# Design review: a nanobody against a DUF86 domain-containing protein

The target is a DUF86 domain-containing protein from the TACK group of archaea, and the sequence used may be a single domain of it. The site is a mostly helical surface where aspartate and glutamate side chains lie among basic ones.

Target sequence: MKKYTFTGLLNTIIRFEEELSKLLSEKGFMELAEESVKRRERLREVSNVIIVEMTLEPIYTIDFWVELDKIRKYKDPIEIRKAINDVYREVVEAVEPVSMEFANQLKSFI

Starting nanobody: DVQLQASGGGSVQAGGSLRLSCVASQNISIFKSLGWYRQVPGSQRERVALIKKGKLLYAGSVEGRFTISRDNAKNSIYLQMNNLKPEDSAVYYCRARDYDEYWGQGTQVTVSS

This is the structural model for those sequences.
């Protein structure tokens, strides 16, 4: 488990998607890479417009770089998609008690 | 394919208790999380309780009054609801999650003052 502020978590997910799209392109999985780019673009829009309910409570969830390393080892795009969806379900469960609105945005990526 | 069957809802006076049950069509030990959610018409579904990685998590509004539990032998998830309040009135849904998520059909809880 890693500790995040709300803004730190959002920025970390954006960085995760940046690295994920590069990884997927390197593997030749262009559809998955395009989906990653689209999720990142939507997250940047969230970052720019959502006035998140002011909370200072930390959010505890996964280490995204550990998850990226796991995805790097998969060869089957079906398994990669399952792994990406699992990342988002973990984050949704961590964010639900803090912001249902952000949780619902993340659910839309699954 | 996983099916969840929720039961145990009903009408009760404030201060009363109810026990919700949810039976899964297969082994619940395979799921990454198990939980109960509730929904009042016109609102988004909200999480009430969650079992995840051996930990029990509760919404602040129900902590100390509700207890989530599981019985793997019966493929069942429970919600013990004590000291019920009118604001607990909702449709309650059980949920089980692995890569996908599965929902029960809901069971109505009505608490009168």
């Amino acid at each position: 488990m890693k500790k995040y502020t709300f803004t730190g978590l959002l920025n970390t997910i954006i960085r995760f998607e940046e690295e994920l799209s590069k990884l997927l392109s390197e593997k030749g999985f262009m559809e998955l890479a395009e989906e990653s780019v689209k999720r990142r673009e939507r997250l940047r829009e969230v970052s720019n417009v959502i006035i998140v309910e002011m909370t200072l409570e930390p959010i505890y969830t996964i280490d995204f770089w550990v998850e990226l390393d796991k995805i790097r080892k998969y060869k089957d795009p079906i398994e990669i998609r399952k792994a990406i969806n699992d990342v988002y379900r973990e984050v949704v469960e961590a964010v639900e008690p803090v912001s249902m609105e952000f949780a619902n945005q993340l659910k839309s990526f699954i | 394919d996983v099916q969840l069957q929720a039961s145990g809802g009903g009408s009760v006076q404030a201060g009363g208790s109810l026990r919700l049950s949810c039976v899964a069509s297969q082994n619940i030990s395979i799921f990454k999380s198990l939980g109960w959610y509730r929904q009042v018409p016109g609102s988004q579904r909200e999480r009430v309780a969650l079992i995840k990685k051996g930990k029990l998590l509760y919404a602040g509004s129900v902590e100390g009054r509700f207890t989530i539990s599981r019985d793997n032998a019966k493929n069942s998830i429970y919600l013990q609801m004590n000291n019920l309040k009118p604001e607990d009135s909702a449709v309650y849904y059980c949920r089980a999650r692995d890569y996908d998520e599965y929902w029960g059909q809901g069971t109505q809880v009505t608490v009168s003052s």

All structures and binding outcomes here come from computational prediction, and none is measured. Numbering is sequential along each chain and follows no antibody scheme.

In the starting design, binder Lys32, Lys52, Arg95 and Arg97 form salt bridges with an acidic strip made of target Asp86, Glu90 and Glu93. Binder Ser33 hydrogen-bonds to target Glu93, binder Tyr99 rests against target Asp86, and binder Glu101 pairs with target Arg89. From the nanobody framework, Tyr37 and Arg47 engage target Glu96, and Gln44 hydrogen-bonds to target Asn104.

Every mutation is in the binder. Each variant is built on and compared with the reference, meaning the best design up to that point.

## 1. K52Y

K52Y, in CDR2, is predicted to be severely damaging. Lys52 forms salt bridges with target Glu90 and Glu93, whereas the tyrosine variant cannot be placed reliably on the target. A neutral, rigid ring is probably a poor substitute for a flexible cation between carboxylates. The starting design remains the reference.

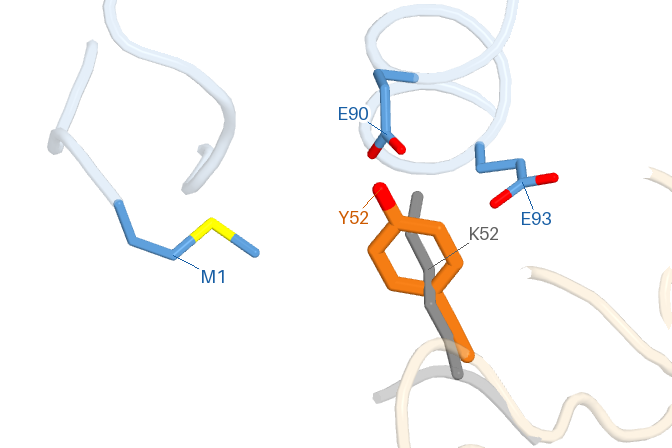
K52Y is laid onto the earlier design's pose, with the old side chain gray, the new one orange, and target Met1, Glu90 and Glu93 blue. Only one of the repeated predictions is pictured each time, with dashes for its possible hydrogen bonds; the text goes by what most predictions agree on, which may be fewer bonds.

## 2. K53R and D100E

With K53R in CDR2 and D100E in CDR3, predicted binding is improved. Lys53 only grazes target Met1, while Arg53 packs against it and adds a salt bridge to target Glu90. Binder residue 100 has marginal contact with target Arg89 as either aspartate or glutamate. The arginine's broad charged group offers a plausible explanation, but the mutations arrive together and neither can take sole credit. Both are carried forward.

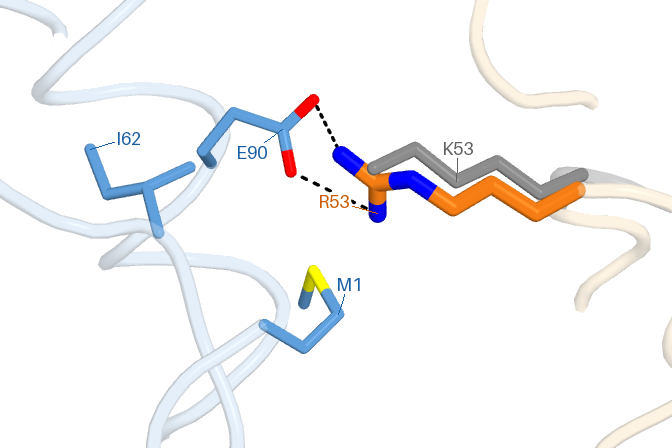
K53R is shown with target Met1, Ile62 and Glu90.

## 3. R53L and Y99R

Combining R53L in CDR2 with Y99R in CDR3 is computed to be strongly unfavorable. Leu53 still meets target Met1 but cannot pair with Glu90. Tyr99 lies against target Lys82 and Asp86, with a hydrogen bond from its backbone to target Arg89. Arg99 loses that bond, though it keeps the packing, touches target Ala83 and forms a salt bridge with Glu79.

Elsewhere, binder Lys32 and Tyr37 lose packing against target Asp86 and Glu96, respectively, and binder Arg95 is no longer close to target Arg89. The new salt bridge apparently fails to offset the losses, and neither mutation is kept.

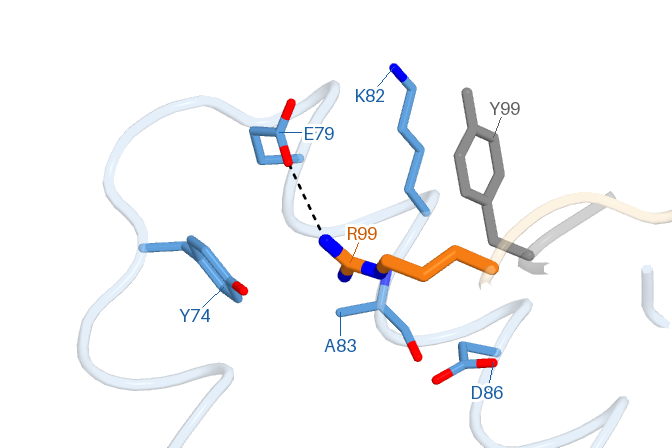
Y99R is shown with target Tyr74, Glu79, Lys82, Ala83 and Asp86.

## 4. K52R and R95H

Predicted binding is greatly reduced by K52R in CDR2 together with R95H in CDR3. In the reference, both positions form salt bridges with target Glu93, and Lys52 also reaches target Glu90. The variant has no dependable binding geometry. Histidine is shorter than arginine and mostly neutral, and arginine may fit poorly at position 52, but either mutation could be responsible. Both are dropped.

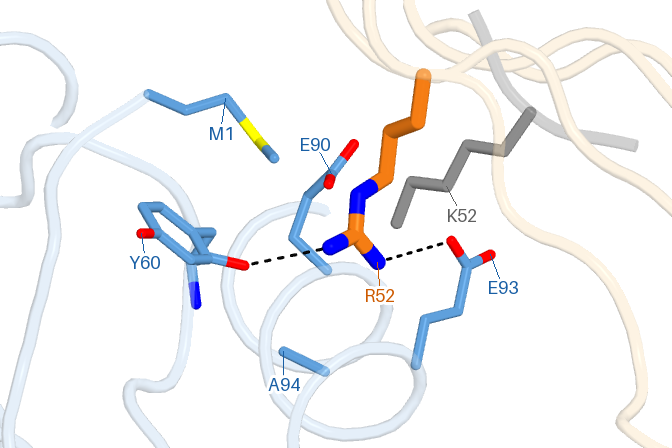
K52R appears with target Met1, Tyr60, Glu90, Glu93 and Ala94.

## 5. L50P

The CDR2 mutation L50P is predicted to be very harmful. Leu50 makes only glancing contact with target Glu93, yet with proline the nanobody's placement becomes uncertain. Proline removes a backbone hydrogen-bond donor and restricts the chain, so it may distort the support for nearby binder Lys52 and Arg53. Leucine stays.

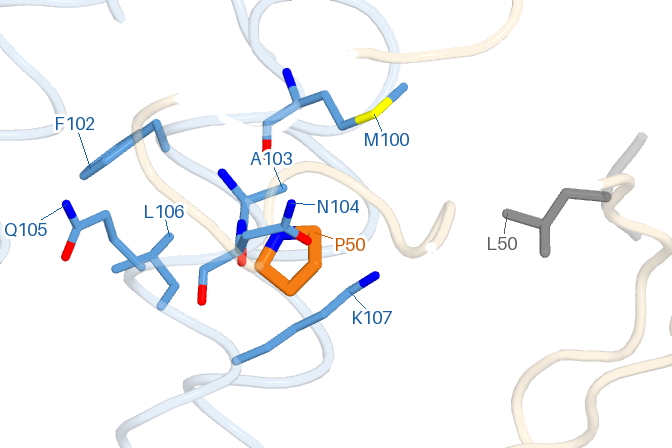
L50P is laid onto the earlier design's pose, with target Met100 and Phe102 through Lys107 drawn.

## 6. S33L

S33L, in CDR1, is computed to be highly unfavorable. Ser33 hydrogen-bonds to target Glu93, and no convincing complex emerges with leucine. The larger side chain cannot make that bond and may crowd the other binder residues gathered around this glutamate. Serine is retained.

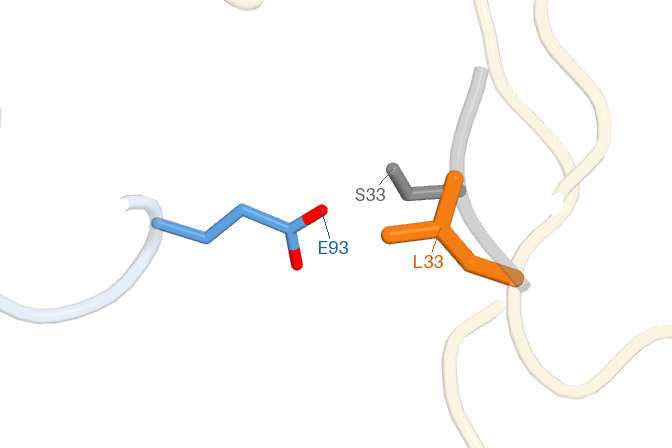
S33L is shown beside target Glu93.

## 7. R53G and Y99L

Together, R53G and Y99L are predicted to be severely damaging. Gly53 gives up the arginine's contacts with target Met1 and Glu90. Leu99 preserves packing against target Asp86 and the backbone bond to Arg89, but loses target Lys82. Binder Lys32 also stops packing against Asp86. A looser CDR2 and reduced coverage by CDR3 could both contribute. The reference stands.

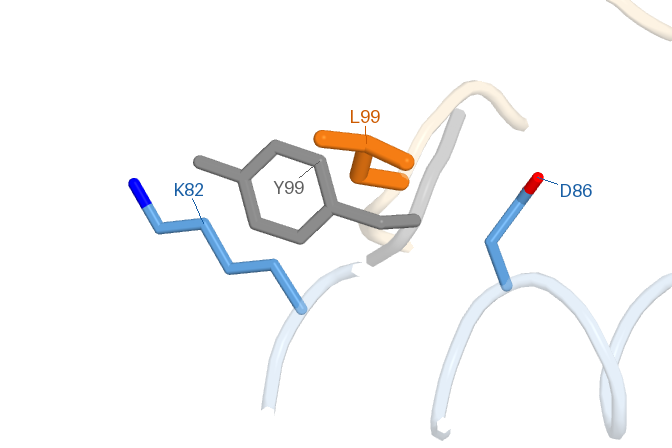
Y99L is shown with target Lys82 and Asp86.

## 8. R97A

With R97A in CDR3, predicted binding is sharply reduced. Arg97 forms salt bridges with target Asp86, Glu90 and Glu93 while lying against Arg89, Glu90 and Glu93. The alanine variant finds no reliable position on the target, probably because a methyl group supplies neither the charge nor the reach to span these helical turns. Arg97 remains.

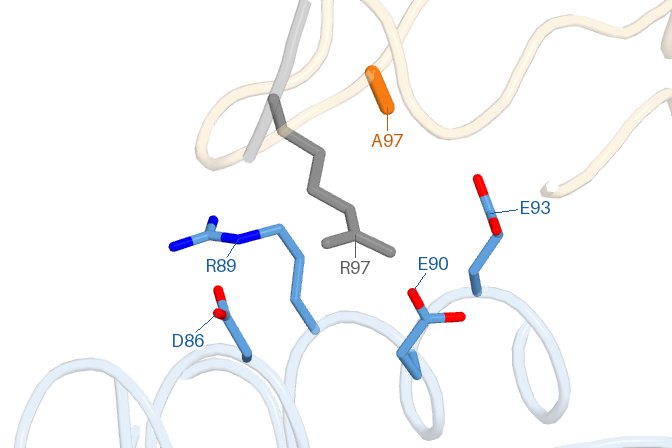
R97A appears with target Asp86, Arg89, Glu90 and Glu93.

## 9. E101Y

E101Y, in CDR3, is predicted to be very harmful. Glu101 packs against target Arg89 and forms a salt bridge with it, while the tyrosine complex is too uncertain to interpret. This suggests that the basic residue beside the acidic strip benefits from a charge partner of its own. The glutamate is kept.

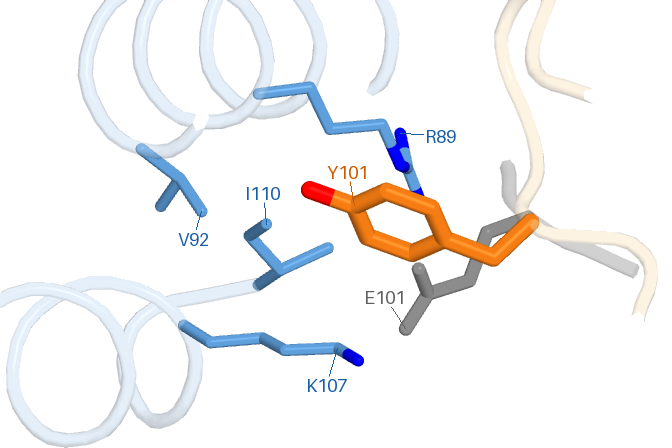
E101Y is shown with target Arg89, Val92, Lys107 and Ile110.

## 10. L50I and Y99N

The pairing of L50I and Y99N is computed to be strongly unfavorable. Leu50 only brushes target Glu93, whereas Tyr99 covers target Lys82 and Asp86 and bonds through its backbone to Arg89. No trustworthy arrangement is found for the variant. Asparagine offers less packing surface, and the branching of isoleucine may disturb CDR2, but these effects cannot be separated. Neither mutation goes forward.

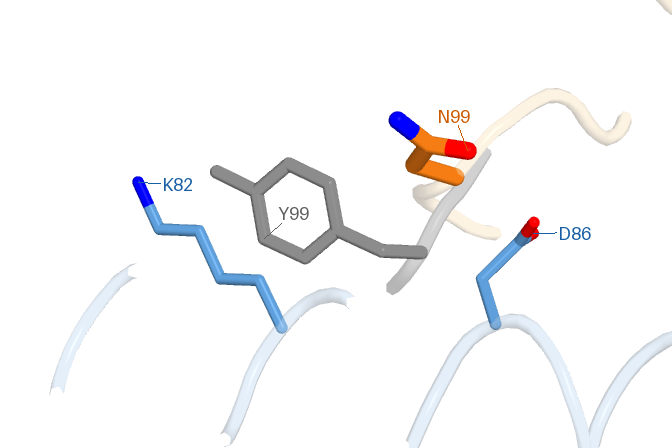
Y99N appears beside target Lys82 and Asp86.

## 11. Y99F

Predicted binding is reduced by Y99F, which removes only a hydroxyl group. Phe99 still rests on target Asp86 but loses the packing against Lys82 and the backbone bond to Arg89. Binder Tyr37 also loses its packing against target Glu96. The hydroxyl may help seat the ring on this charged surface, and tyrosine stays in the reference.

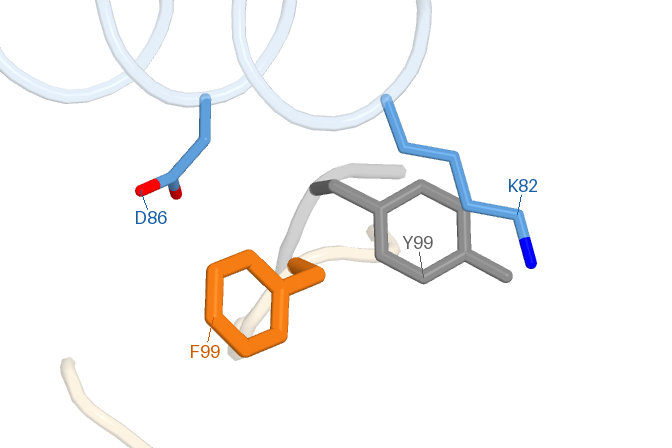
Y99F is shown with target Lys82 and Asp86.

## 12. R53N

R53N is predicted to be tolerated, performing about as well as the reference. Asn53 loses the salt bridge to target Glu90 and only skims Met1, while binder Arg47 gains packing against target Glu96. The Arg53 salt bridge therefore appears dispensable, which cautions against using it alone to explain variants 2, 3 and 7. With no clear gain from asparagine, Arg53 is retained.

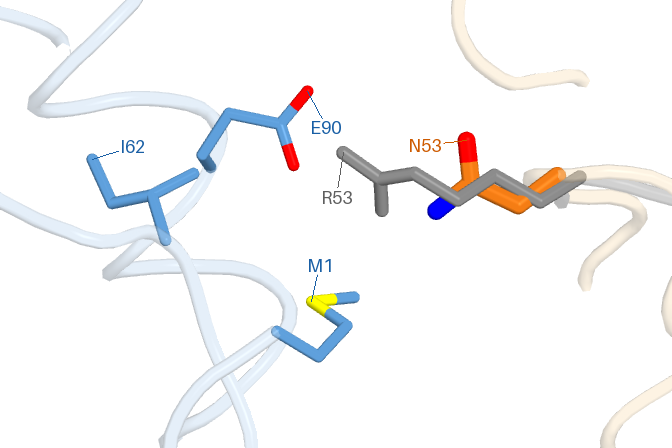
R53N is shown with target Met1, Ile62 and Glu90.

## 13. K55H and E100D

K55H in CDR2, combined with the reversion E100D in CDR3, is computed to be unfavorable. Binder residue 55 has no consistent target contact in either form, and residue 100 stays at the fringe of target Arg89. Binder Tyr37 loses packing against target Glu96, but contacts at the mutated positions do not explain the result. The reference keeps Lys55 and Glu100.

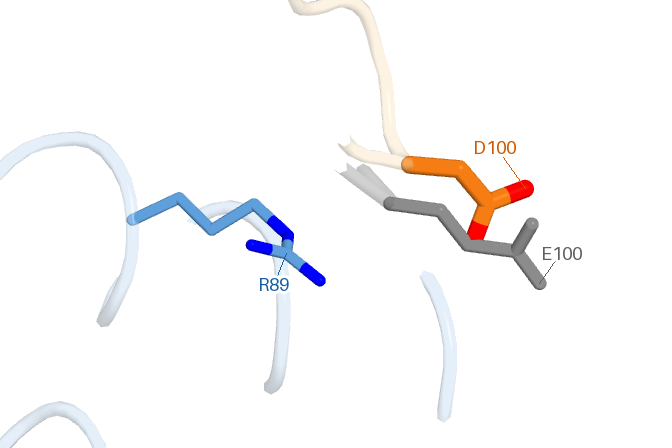
E100D appears with target Arg89.

## 14. L57F

The CDR2 mutation L57F is predicted to be advantageous. Neither leucine nor phenylalanine makes lasting contact with the target, so the contacts leave the gain unexplained. The ring might help support the loop from within the nanobody, though that is conjecture. Phe57 joins Arg53 and Glu100 in the new reference.

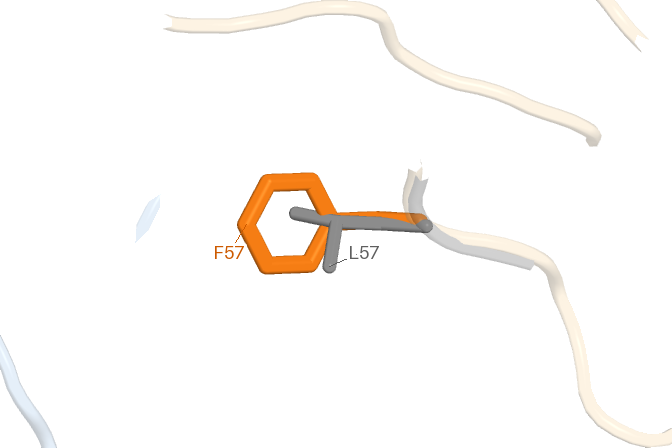
L57F is shown with no target residue near enough to be drawn.

## 15. L50Y

L50Y is predicted to be highly damaging. Leu50 scarcely reaches target Glu93, and the tyrosine variant has no well-defined placement. Taken with the proline result, this suggests that position 50 matters through its shape and its support of neighboring residues, with little room for a bulky ring. Leucine is kept.

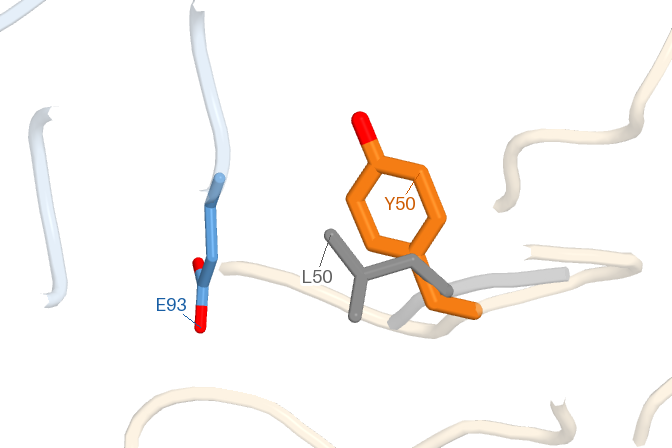
L50Y is shown beside target Glu93.

## 16. Y99V

With Y99V, predicted binding is reduced. Val99 retains the tyrosine's packing against target Lys82 and Asp86 and its backbone bond to Arg89. Binder Glu101 gains a salt bridge to target Lys107, while binder Lys32 loses packing against target Asp86. These contacts do not clearly account for the decline, although a small aliphatic group may fit the same partners less well. Tyr99 remains.

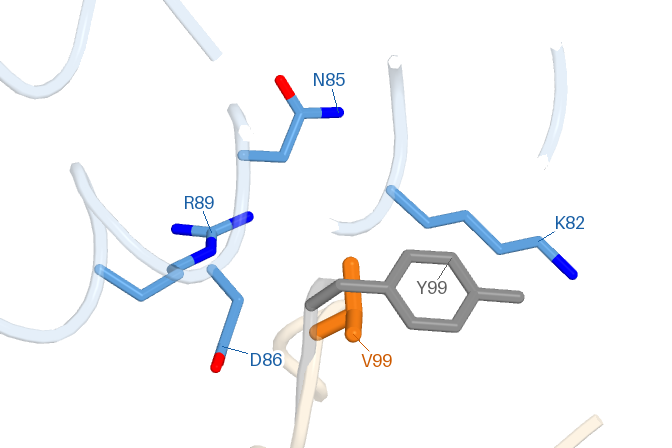
Y99V appears with target Lys82, Asn85, Asp86 and Arg89.

## 17. R95K

R95K, in CDR3, is predicted to be helpful. Arg95 pairs with target Glu93 but also lies close to the positive charge of target Arg89. Lys95 keeps the salt bridge without that close approach, and binder Glu101 gains a salt bridge to target Lys107. The smaller charged group probably preserves the attraction while easing repulsion. This variant becomes the reference.

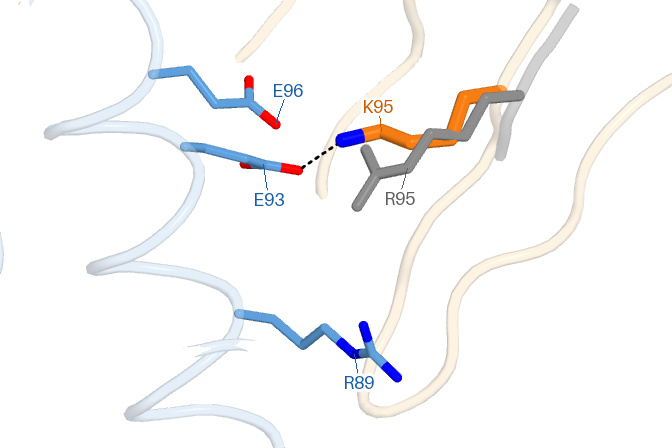
R95K is shown with target Arg89, Glu93 and Glu96.

## 18. R97Y

R97Y is computed to be strongly unfavorable. Arg97 bridges target Asp86, Glu90 and Glu93 and rests against Arg89, whereas the tyrosine variant cannot be positioned with confidence. Since a large ring and a small alanine both fare badly, bulk alone seems unable to replace the arginine's charge and hydrogen bonding. The mutation is not kept.

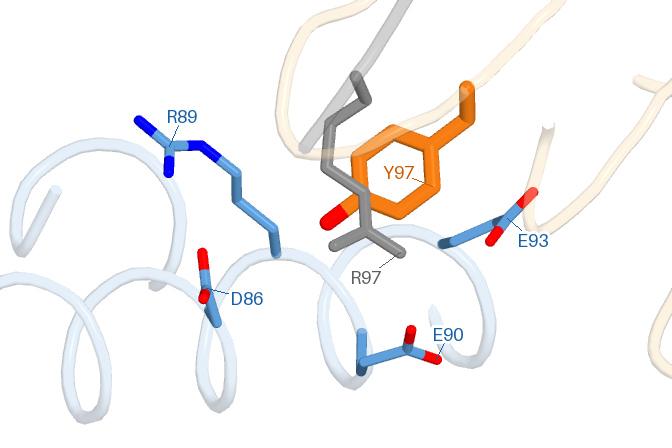
R97Y appears with target Asp86, Arg89, Glu90 and Glu93.

## The resulting design and what the target favors

The best design is variant 17, which carries K53R, L57F, R95K and D100E. Its predicted binding is greatly improved over the start, although confidence in the modelled interface is only moderate.

Final nanobody: DVQLQASGGGSVQAGGSLRLSCVASQNISIFKSLGWYRQVPGSQRERVALIKRGKLFYAGSVEGRFTISRDNAKNSIYLQMNNLKPEDSAVYYCKARDYEEYWGQGTQVTVSS

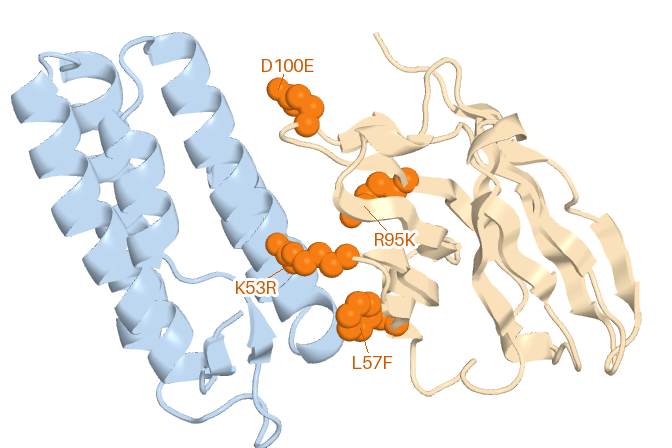
The final complex shows the target in pale blue and the binder in pale orange, with side chains that differ from the start as orange spheres.

The predictions favor a binder that lays positive charge along target Asp86, Glu90 and Glu93. Single mutations give the clearest support for binder Lys52 and Arg97, along with the small hydrogen-bonding Ser33. Binder Lys32 also pairs with target Asp86, and framework Tyr37 and Arg47 hold target Glu96, although these positions are untested.

The neighboring basic residues call for the opposite charge. In the final model, binder Glu100 and Glu101 both pair with target Arg89, and Glu101 also reaches target Lys107. Lysine is preferred to arginine at binder position 95, apparently because it engages target Glu93 while staying clear of Arg89.

Elsewhere in the binder, the predictions favor tyrosine at 99 against target Lys82 and Asp86, leucine at 50, and phenylalanine at 57 despite its lack of steady target contact. Position 53 accepts arginine or asparagine. They argue against removing the charge at 52, 97 or 101, placing a bulky hydrophobic group at 33, introducing proline or tyrosine at 50, and trading Tyr99 for a purely hydrophobic side chain.